The starting design is an antibody Fv modelled against a largely helical surface of a bacterial DUF4242 domain-containing protein. All structures and outcomes here are computed, with nothing measured in a laboratory.

Target: MARVIVERAFDQPASFADIQAREDQFAWCLEQHRVKFIRSYFSKDRRRMICEYEAPDAETVREVQRTASMPFERIWTAEAFEWE

Starting design: VH: QVQLVESGPGLVQPSQSLSITCTVSGFSLSNYLIHWVRQSPGKGLEWLGVIGLQGFTFYNAAFISRLSITKDNSKSQVFFKMNSLQPNDTAVYYCDRMGGQNLSGVYWGQGTLVTVSA VL: DVLMTQSPLSLPVSLGDQASISCRSSQTLKYGFRRNFLEWYLQKPGQSPKLLIYKASALAYGVPDRFSGSGSGTDFTLKISRVEAEDLGVYYCFQIMFVPFTFGGGTKLEIK

A model of the two together, with the target as the first chain:
Amino acid sequence: MARVIVERAFDQPASFADIQAREDQFAWCLEQHRVKFIRSYFSKDRRRMICEYEAPDAETVREVQRTASMPFERIWTAEAFEWE
Amino acid sequence: QVQLVESGPGLVQPSQSLSITCTVSGFSLSNYLIHWVRQSPGKGLEWLGVIGLQGFTFYNAAFISRLSITKDNSKSQVFFKMNSLQPNDTAVYYCDRMGGQNLSGVYWGQGTLVTVSA
Amino acid sequence: DVLMTQSPLSLPVSLGDQASISCRSSQTLKYGFRRNFLEWYLQKPGQSPKLLIYKASALAYGVPDRFSGSGSGTDFTLKISRVEAEDLGVYYCFQIMFVPFTFGGGTKLEIK
């Protein structure tokens, strides 16, 4: 399992509630592919979003995003670091 | 007005293929999932598969070897094909809409009866 | 496959009665804290199924508030506060969490 980052951009301000509703419709797809949503950072102008997932790899997350028709710019594997 | 209409052959001989066309109106296929479900006296309601917004499919494993779902967004049509039909495949076959926000509703077609002669 | 078990199979009522239908799944349908991917449908004779409840307890658009859904995890209940003639038919629960998606066997709501 790896930490995977999804970068999103929206042409018009987006609603978090609408994005969550889309995710709900595809919850079975995330479960099927062992992809777990961790958290999001959503810009104040609602036009840029960073989503964090736990998943087998970045390609698996990319497949799920395409199936759900969720917009993304980039998807990449990350390592998390915490200040001690 | 949202509508789904199944068009199928009615009668199919054993070992033949079934093709059903689901024609939709009132919405874009690029925005909604389309599921296929059948209903028979012996097995009740059975989910067969789903086609996603970009054409990705998931099938019930019991049918995956003989089932193919495709679509043409520009024609507002979803195509269901199942091979090697037997008498126990006699059922009413439905297409239904899932996708987008559930607040816009879930819609089923009227269904099409497919009879496989014994 | 997730087994969906409904009870009772037949529920005879008089108009105006309360009705209660149970659905049990062989695996939890709970996703995260509050979301349960369980739906309720009504199929009237000669018609296709129509959605009543989604996420275990949310009323679908246009469904009268005499219908309510409750439960979480593996145990779910549909209630009708006062049965009307238009409510008669077969009720199905349906899970949309695990592929293949599966229906319960149905509960026929009918006049005594």
């Amino acid at each position: 399992m790896a930490r995977v980052i999804v970068e999103r951009a929206f042409d018009q301000p987006a609603s978090f509630a609408d994005i969550q509703a889309r995710e709900d419709q595809f919850a079975w797809c995330l479960e099927q592919h062992r992809v777990k949503f961790i958290r999001s950072y959503f810009s104040k102008d609602r036009r840029r979003m960073i989503c964090e997932y736990e998943a087998p790899d970045a390609e698996t997350v990319r497949e799920v995003q395409r199936t759900a028709s969720m917009p993304f710019e980039r998807i990449w594997t990350a390592e998390a670091f915490e200040w001690e | 007005q949202v509508q789904l209409v199944e068009s199928g052959p009615g009668l199919v001989q054993p070992s033949q293929s079934l093709s059903i066309t689901c024609t939709v109106s009132g919405f874009s296929l690029s925005n909604y999932l389309i599921h296929w479900v059948r209903q028979s006296p012996g097995k009740g309601l059975e989910w067969l598969g789903v086609i996603g917004l970009q054409g990705f499919t998931f099938y019930n494993a019991a049918f995956i070897s003989r089932l193919s779902i495709t679509k043409d967004n520009s024609k507002s049509q979803v195509f269901f094909k199942m091979n090697s039909l037997q008498p126990n495949d006699t059922a009413v076959y439905y297409c239904d809409r899932m996708g987008g926000q559930n607040l816009s509703g879930v819609y089923w077609g009227q269904g099409t009866l497919v009879t496989v002669s014994a | 496959d997730v087994l969906m078990t409904q009870s009772p199979l037949s529920l005879p009522v008089s108009l105006g009665d309360q009705a209660s239908i149970s659905c049990r799944s062989s695996q939890t349908l709970k996703y995260g804290f509050r979301r349960n991917f369980l739906e309720w449908y009504l199929q009237k004779p000669g018609q296709s199924p129509k959605l009543l409840i989604y996420k275990a307890s949310a009323l679908a658009y246009g469904v009268p508030d005499r219908f309510s859904g409750s439960g979480s995890g593996t145990d779910f209940t549909l209630k009708i506060s006062r049965v009307e003639a238009e409510d008669l038919g077969v009720y199905y629960c349906f899970q949309i969490m695990f592929v293949p998606f599966t229906f319960g066997g149905g509960t026929k709501l009918e006049i005594k």

HC and LC mark the antibody's heavy and light chains, each numbered sequentially. Target Trp28 is surrounded by HC Val50 and Phe58 from CDR-H2 and LC Val99 and Phe101 from CDR-L3. HC Leu33 and Leu53 cover target Phe26, and HC Gln54 hydrogen-bonds to target Ser69. LC Arg35 and Lys55 form salt bridges with target Asp24, while LC Met97 and Phe98 rest against target Glu31. This is the first working design, the reference against which a variant is judged.

Predicted affinity for the HC Gly100Asn/LC Phe37Ile/LC Met97Leu variant stays about the same. In CDR-H3, asparagine loses the glycine's glancing contact with target Gln25, and in CDR-L1, isoleucine gives up the ring's packing against target Asp24 and Ala27. However, LC Leu97 reaches Ala27 while keeping target Glu31, and LC Tyr31 also settles against Ala27. Losses and gains may cancel. The working design is unchanged.

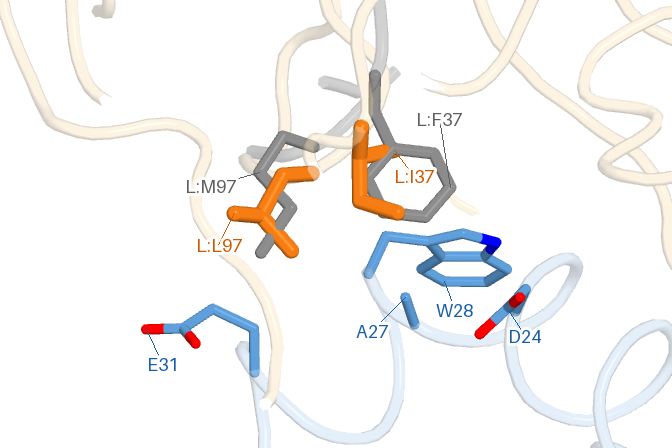
LC Met97Leu and LC Phe37Ile are shown near target Asp24, Ala27, Trp28 and Glu31, with old side chains gray, new ones orange and target residues blue. These views use one predicted model apiece and draw its polar contacts as dashes; a bond that most other predictions lack is treated as absent in the text.

After LC Met97Val, the computed affinity for the target is lower. Methionine lies against target Glu31, whereas the valine variant cannot be placed reliably on the target. A short side chain that branches next to the backbone may lack the reach this CDR-L3 position needs. Methionine stays.

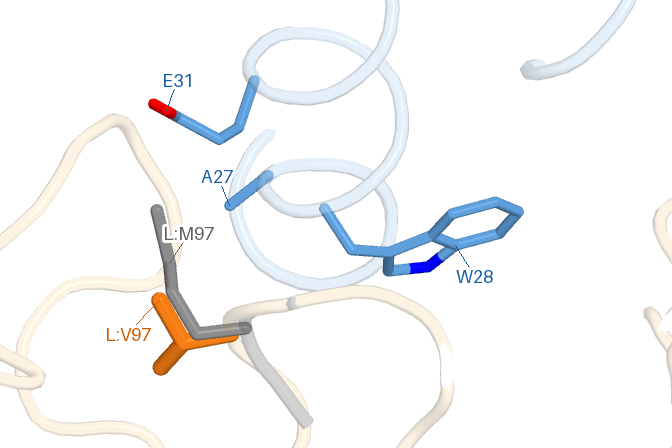
LC Met97Val is laid onto the working design's pose beside target Ala27, Trp28 and Glu31.

In predicted terms, HC Phe56Gly is close to a non-event for binding. Removing this CDR-H2 ring ends its contact with target Thr67, while LC Arg35 picks up target Gln20. Either the ring contributes little or the new contact compensates. The mutation is not kept.

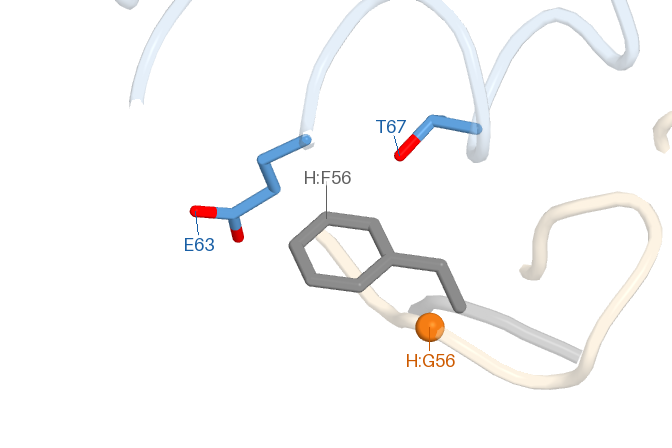
HC Phe56Gly is shown with target Glu63 and Thr67.

With LC Ile96Val, the binder is expected to hold the target about as firmly. Both residues only graze target Trp28 from CDR-L3, so trimming a methyl group probably removes little useful surface. The working design retains isoleucine.

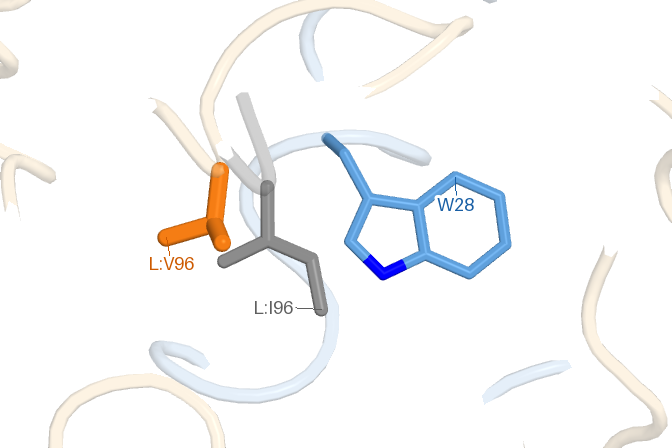
LC Ile96Val appears beside target Trp28.

For HC Phe58Leu, the predicted effect on binding is unfavorable. Phenylalanine lies against target Trp28, Gln32 and His33, and the leucine variant yields no dependable binding geometry. Leucine is also hydrophobic, which suggests that the broad, flat ring is what suits these partly aromatic neighbors. The variant is set aside.

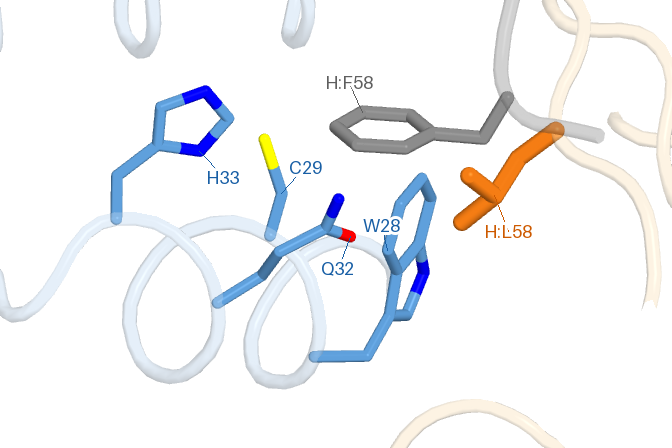
HC Phe58Leu is shown among target Trp28, Cys29, Gln32 and His33.

Predicted affinity for the LC Phe98Ile variant is essentially unchanged. Isoleucine does not maintain the ring's contact with target Glu31, though LC Tyr31 gains one with target Ala27. This part of the CDR-L3 packing seems replaceable, but the mutation is not adopted.

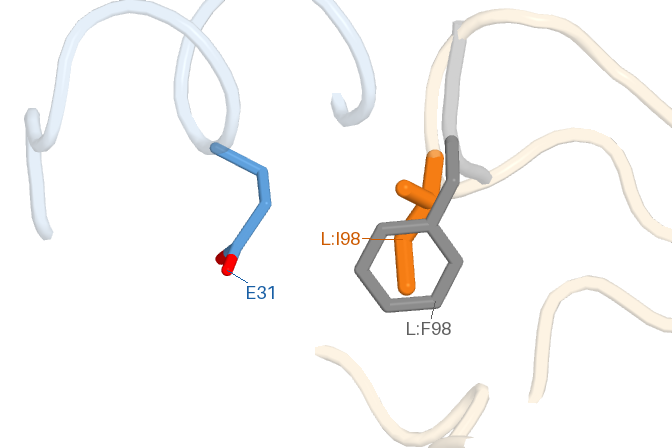
LC Phe98Ile appears beside target Glu31.

After LC Met97Leu alone, the modelled affinity is higher. Leucine preserves the contact with target Glu31 and adds target Ala27, whose small side chain plausibly leaves room for a branched tip. Branching farther out than valine, leucine may combine fit with reach. LC Tyr31 also meets target Leu30 and hydrogen-bonds to the backbone of target Val35. The accompanying mutations in the first variant apparently masked this benefit. LC Leu97 enters the working design.

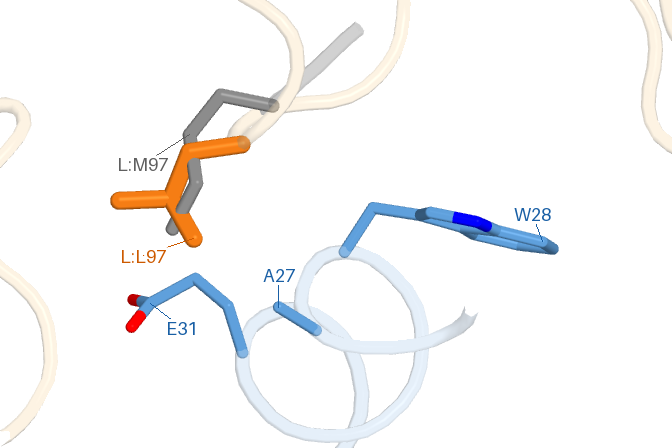
LC Met97Leu is shown with target Ala27, Trp28 and Glu31.

As computed, HC Leu53Ile/LC Arg35Tyr/LC Val99Glu is a large loss for binding. The original residues engage target Phe26, Asp24 and Trp28, respectively, and the variant's placement is too uncertain to assign new contacts. Tyrosine cannot reproduce arginine's salt bridge, and glutamate would bring a charge against the tryptophan ring. Either could hurt, but no mutation is isolated, and none is kept.

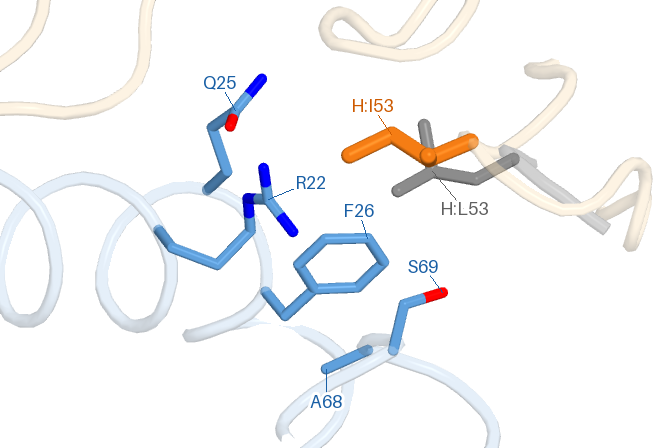
HC Leu53Ile is shown with target Arg22, Gln25, Phe26, Ala68 and Ser69.

With HC Phe58Tyr/HC Met98Glu/HC Gly100Asn, the binder is predicted to hold the target more firmly. Tyrosine keeps a ring against target Trp28 and, carrying a hydroxyl, hydrogen-bonds to target His33, although packing with target Gln32 lapses. In CDR-H3, glutamate brushes target Gln25 where methionine had no lasting contact, and asparagine skims Gln25 much as glycine did. LC Tyr31 loses its bond to target Val35 and meets target Ala27. The bond to His33 is an attractive explanation, but the credit belongs to the set, which is carried forward whole.

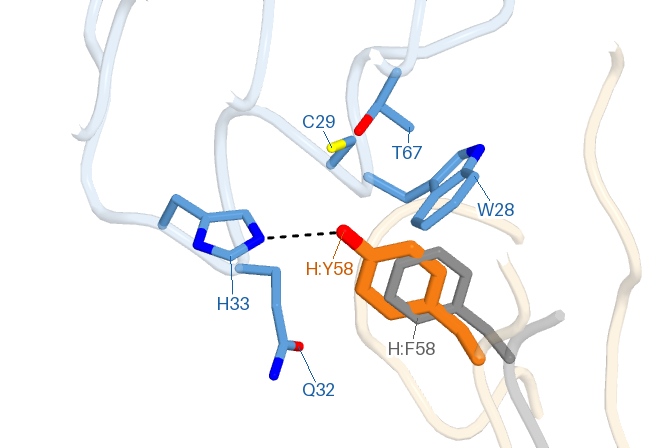
HC Phe58Tyr appears among target Trp28, Cys29, Gln32, His33 and Thr67.

For HC Leu33Val/HC Tyr58Glu/LC Lys55Thr, the computed effect on binding is strongly unfavorable. No trustworthy arrangement of the complex emerges. The mutations shorten the CDR-H1 side chain on target Phe26, remove the ring serving target Trp28 and His33, and neutralize the CDR-L2 partner of target Asp24. The damage may therefore be spread across the site. The variant is discarded.

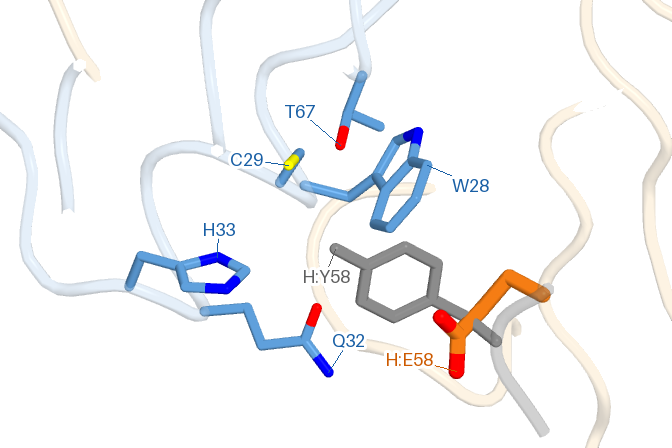
HC Tyr58Glu is shown with target Trp28, Cys29, Gln32, His33 and Thr67.

Predicted affinity for the HC Gln101Asn/LC Phe98Asn variant goes down. The CDR-H3 contact with target Ala21 and the CDR-L3 contact with target Glu31 both become marginal, although HC Leu33 gains target Gln25. Since isoleucine was tolerated at LC 98, losing that ring is an incomplete explanation. Asparagine's polarity there, or its shorter reach at HC 101, may matter. Neither mutation is retained.

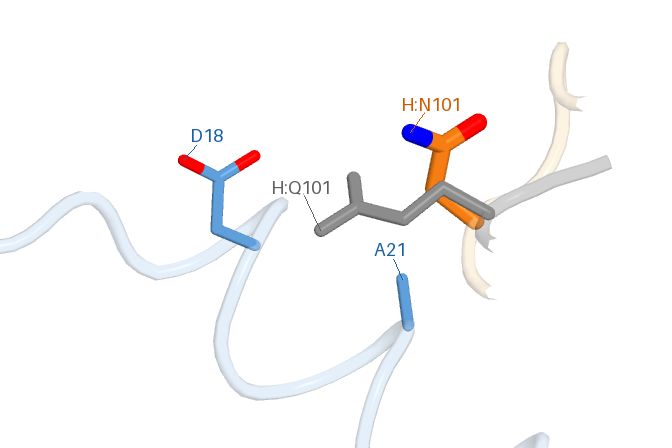
HC Gln101Asn appears near target Asp18 and Ala21.

After HC Leu33Ile/HC Phe56His/LC Leu97Pro, the expected affinity is far lower. The replaced residues touch target Phe26, Thr67 and Ala27, respectively, and the variant has no well-defined position on the target. Proline could distort CDR-L3, and isoleucine could fit Phe26 poorly. HC 56 tolerated glycine, which makes it a weaker suspect without clearing histidine. The working design stands.

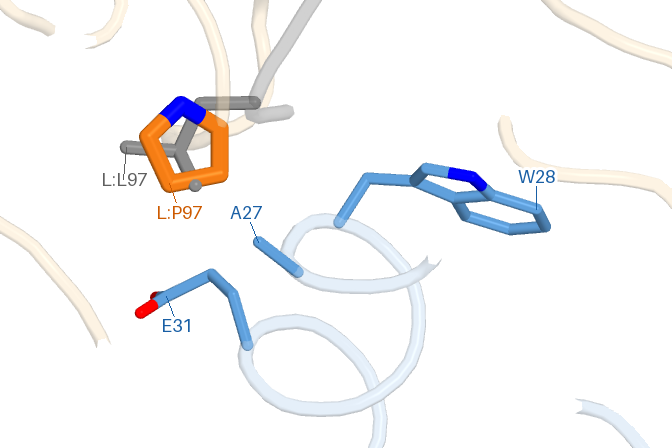
LC Leu97Pro is shown with target Ala27, Trp28 and Glu31.

In predicted terms, LC Ile96Lys is a gain for binding. Lysine, like isoleucine and valine, makes only fleeting contact with target Trp28. Elsewhere, HC Glu98 gains a hydrogen bond to target Gln25, and HC Leu53 slips off target Phe26. The lysine's own contacts do not explain the result, so its influence may be indirect. It joins the working design.

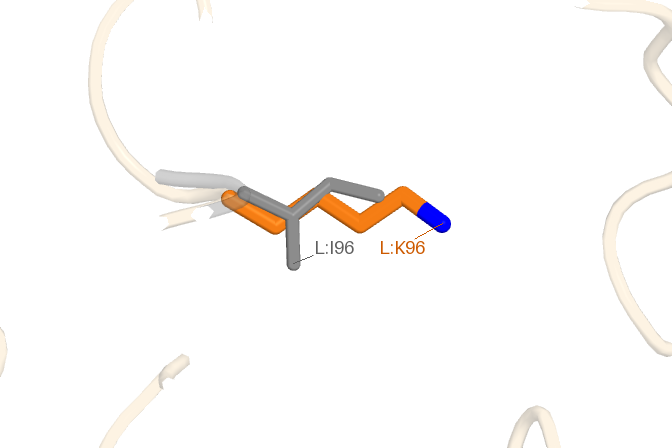
LC Ile96Lys is shown with no target residue close enough to be drawn.

With LC Lys30Gln/LC Tyr31Ser, the modelled binder holds the target more firmly. In CDR-L1, neither lysine nor glutamine makes a persistent target contact, and serine gives up tyrosine's packing against target Ala27. Meanwhile, the backbone of HC Gly99 forms a hydrogen bond with target Gln25. Less bulk or charge in the light-chain loop may let the antibody settle differently, though the two effects cannot be separated. Both mutations are kept.

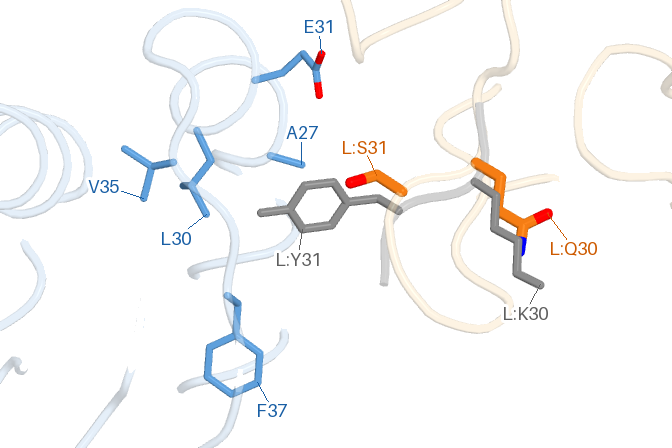
LC Lys30Gln and LC Tyr31Ser appear with target Ala27, Leu30, Glu31, Val35 and Phe37.

For HC Leu53Phe, the predicted effect on binding is favorable. By now the leucine only skirts target Arg22 and Ser69. Phenylalanine restores packing against target Phe26 and extends over target Ala68 and Ser69, probably because its larger ring fills space beside an aromatic partner. LC Arg35 also gains a hydrogen bond to target Gln20. The mutation is carried forward.

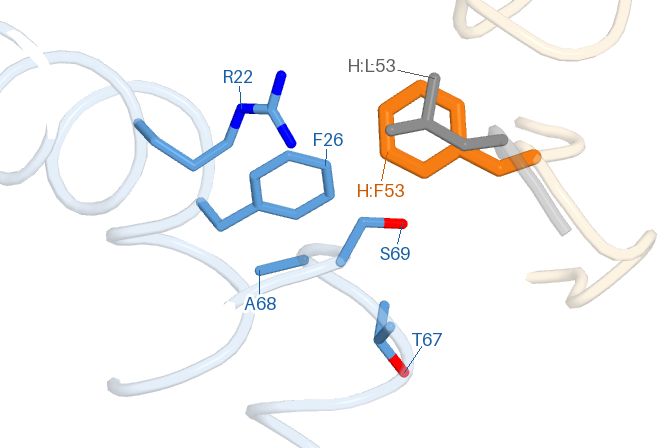
HC Leu53Phe is shown among target Arg22, Phe26, Thr67, Ala68 and Ser69.

Predicted affinity for the HC Leu33Asn/LC Arg35Tyr variant goes down sharply. Asparagine scarcely reaches target Gln25 and Phe26, whereas leucine sat against the Phe26 ring. Tyrosine still touches target Asp24 but loses arginine's salt bridge and its contacts with target Gln20. New contacts from HC Phe53 to target Arg22 and from LC Arg34 to Gln20 do not make up the difference. Lost nonpolar packing and lost charge pairing are both plausible causes, and the variant is dropped.

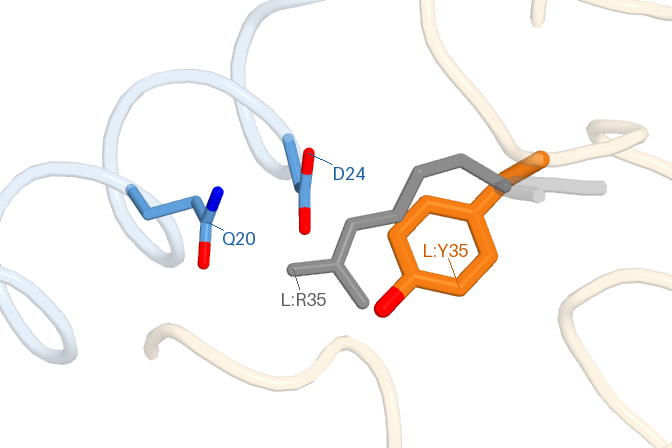
LC Arg35Tyr appears beside target Gln20 and Asp24.

The best design overall thus carries HC Leu53Phe/Phe58Tyr/Met98Glu/Gly100Asn and LC Lys30Gln/Tyr31Ser/Ile96Lys/Met97Leu. Its predicted binding is far better than that of the starting design, and its interface is modelled with confidence.

Final design: VH: QVQLVESGPGLVQPSQSLSITCTVSGFSLSNYLIHWVRQSPGKGLEWLGVIGFQGFTYYNAAFISRLSITKDNSKSQVFFKMNSLQPNDTAVYYCDREGNQNLSGVYWGQGTLVTVSA VL: DVLMTQSPLSLPVSLGDQASISCRSSQTLQSGFRRNFLEWYLQKPGQSPKLLIYKASALAYGVPDRFSGSGSGTDFTLKISRVEAEDLGVYYCFQKLFVPFTFGGGTKLEIK

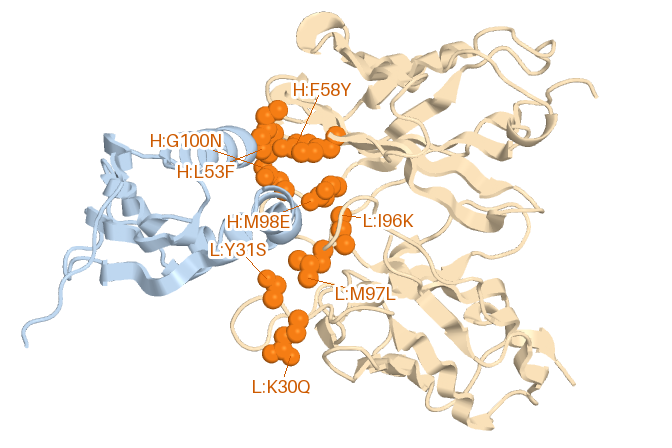
The whole final complex is shown with the target pale blue, the binder pale orange and the side chains that differ from the start as orange spheres.

The predictions favor a binder that covers this target's exposed aromatic rings and pairs with the polar groups around them. Target Trp28 is best served by an aromatic residue at HC 58, where tyrosine can also bond to target His33, supported by nonpolar LC Val99 and Phe101. Target Phe26 suits leucine at HC 33 and phenylalanine at HC 53, while target Ala27 and Glu31 suit leucine at LC 97. The favored designs keep positive charges at LC 35 and 55 opposite target Asp24, and offer target Gln25 hydrogen bonds from HC Glu98 and the HC Gly99 backbone. LC Lys96 and the LC Gln30/Ser31 pair appear to help indirectly, whereas HC 56 and LC 98 allow some variation.

The predictions disfavor valine at LC 97 and leucine at HC 58, each tried alone. On the less specific evidence of combined mutations, they also argue against neutralizing the partners of target Asp24, placing acidic side chains against target Trp28, replacing HC Leu33, shortening HC Gln101 while making LC 98 polar, or putting proline at LC 97.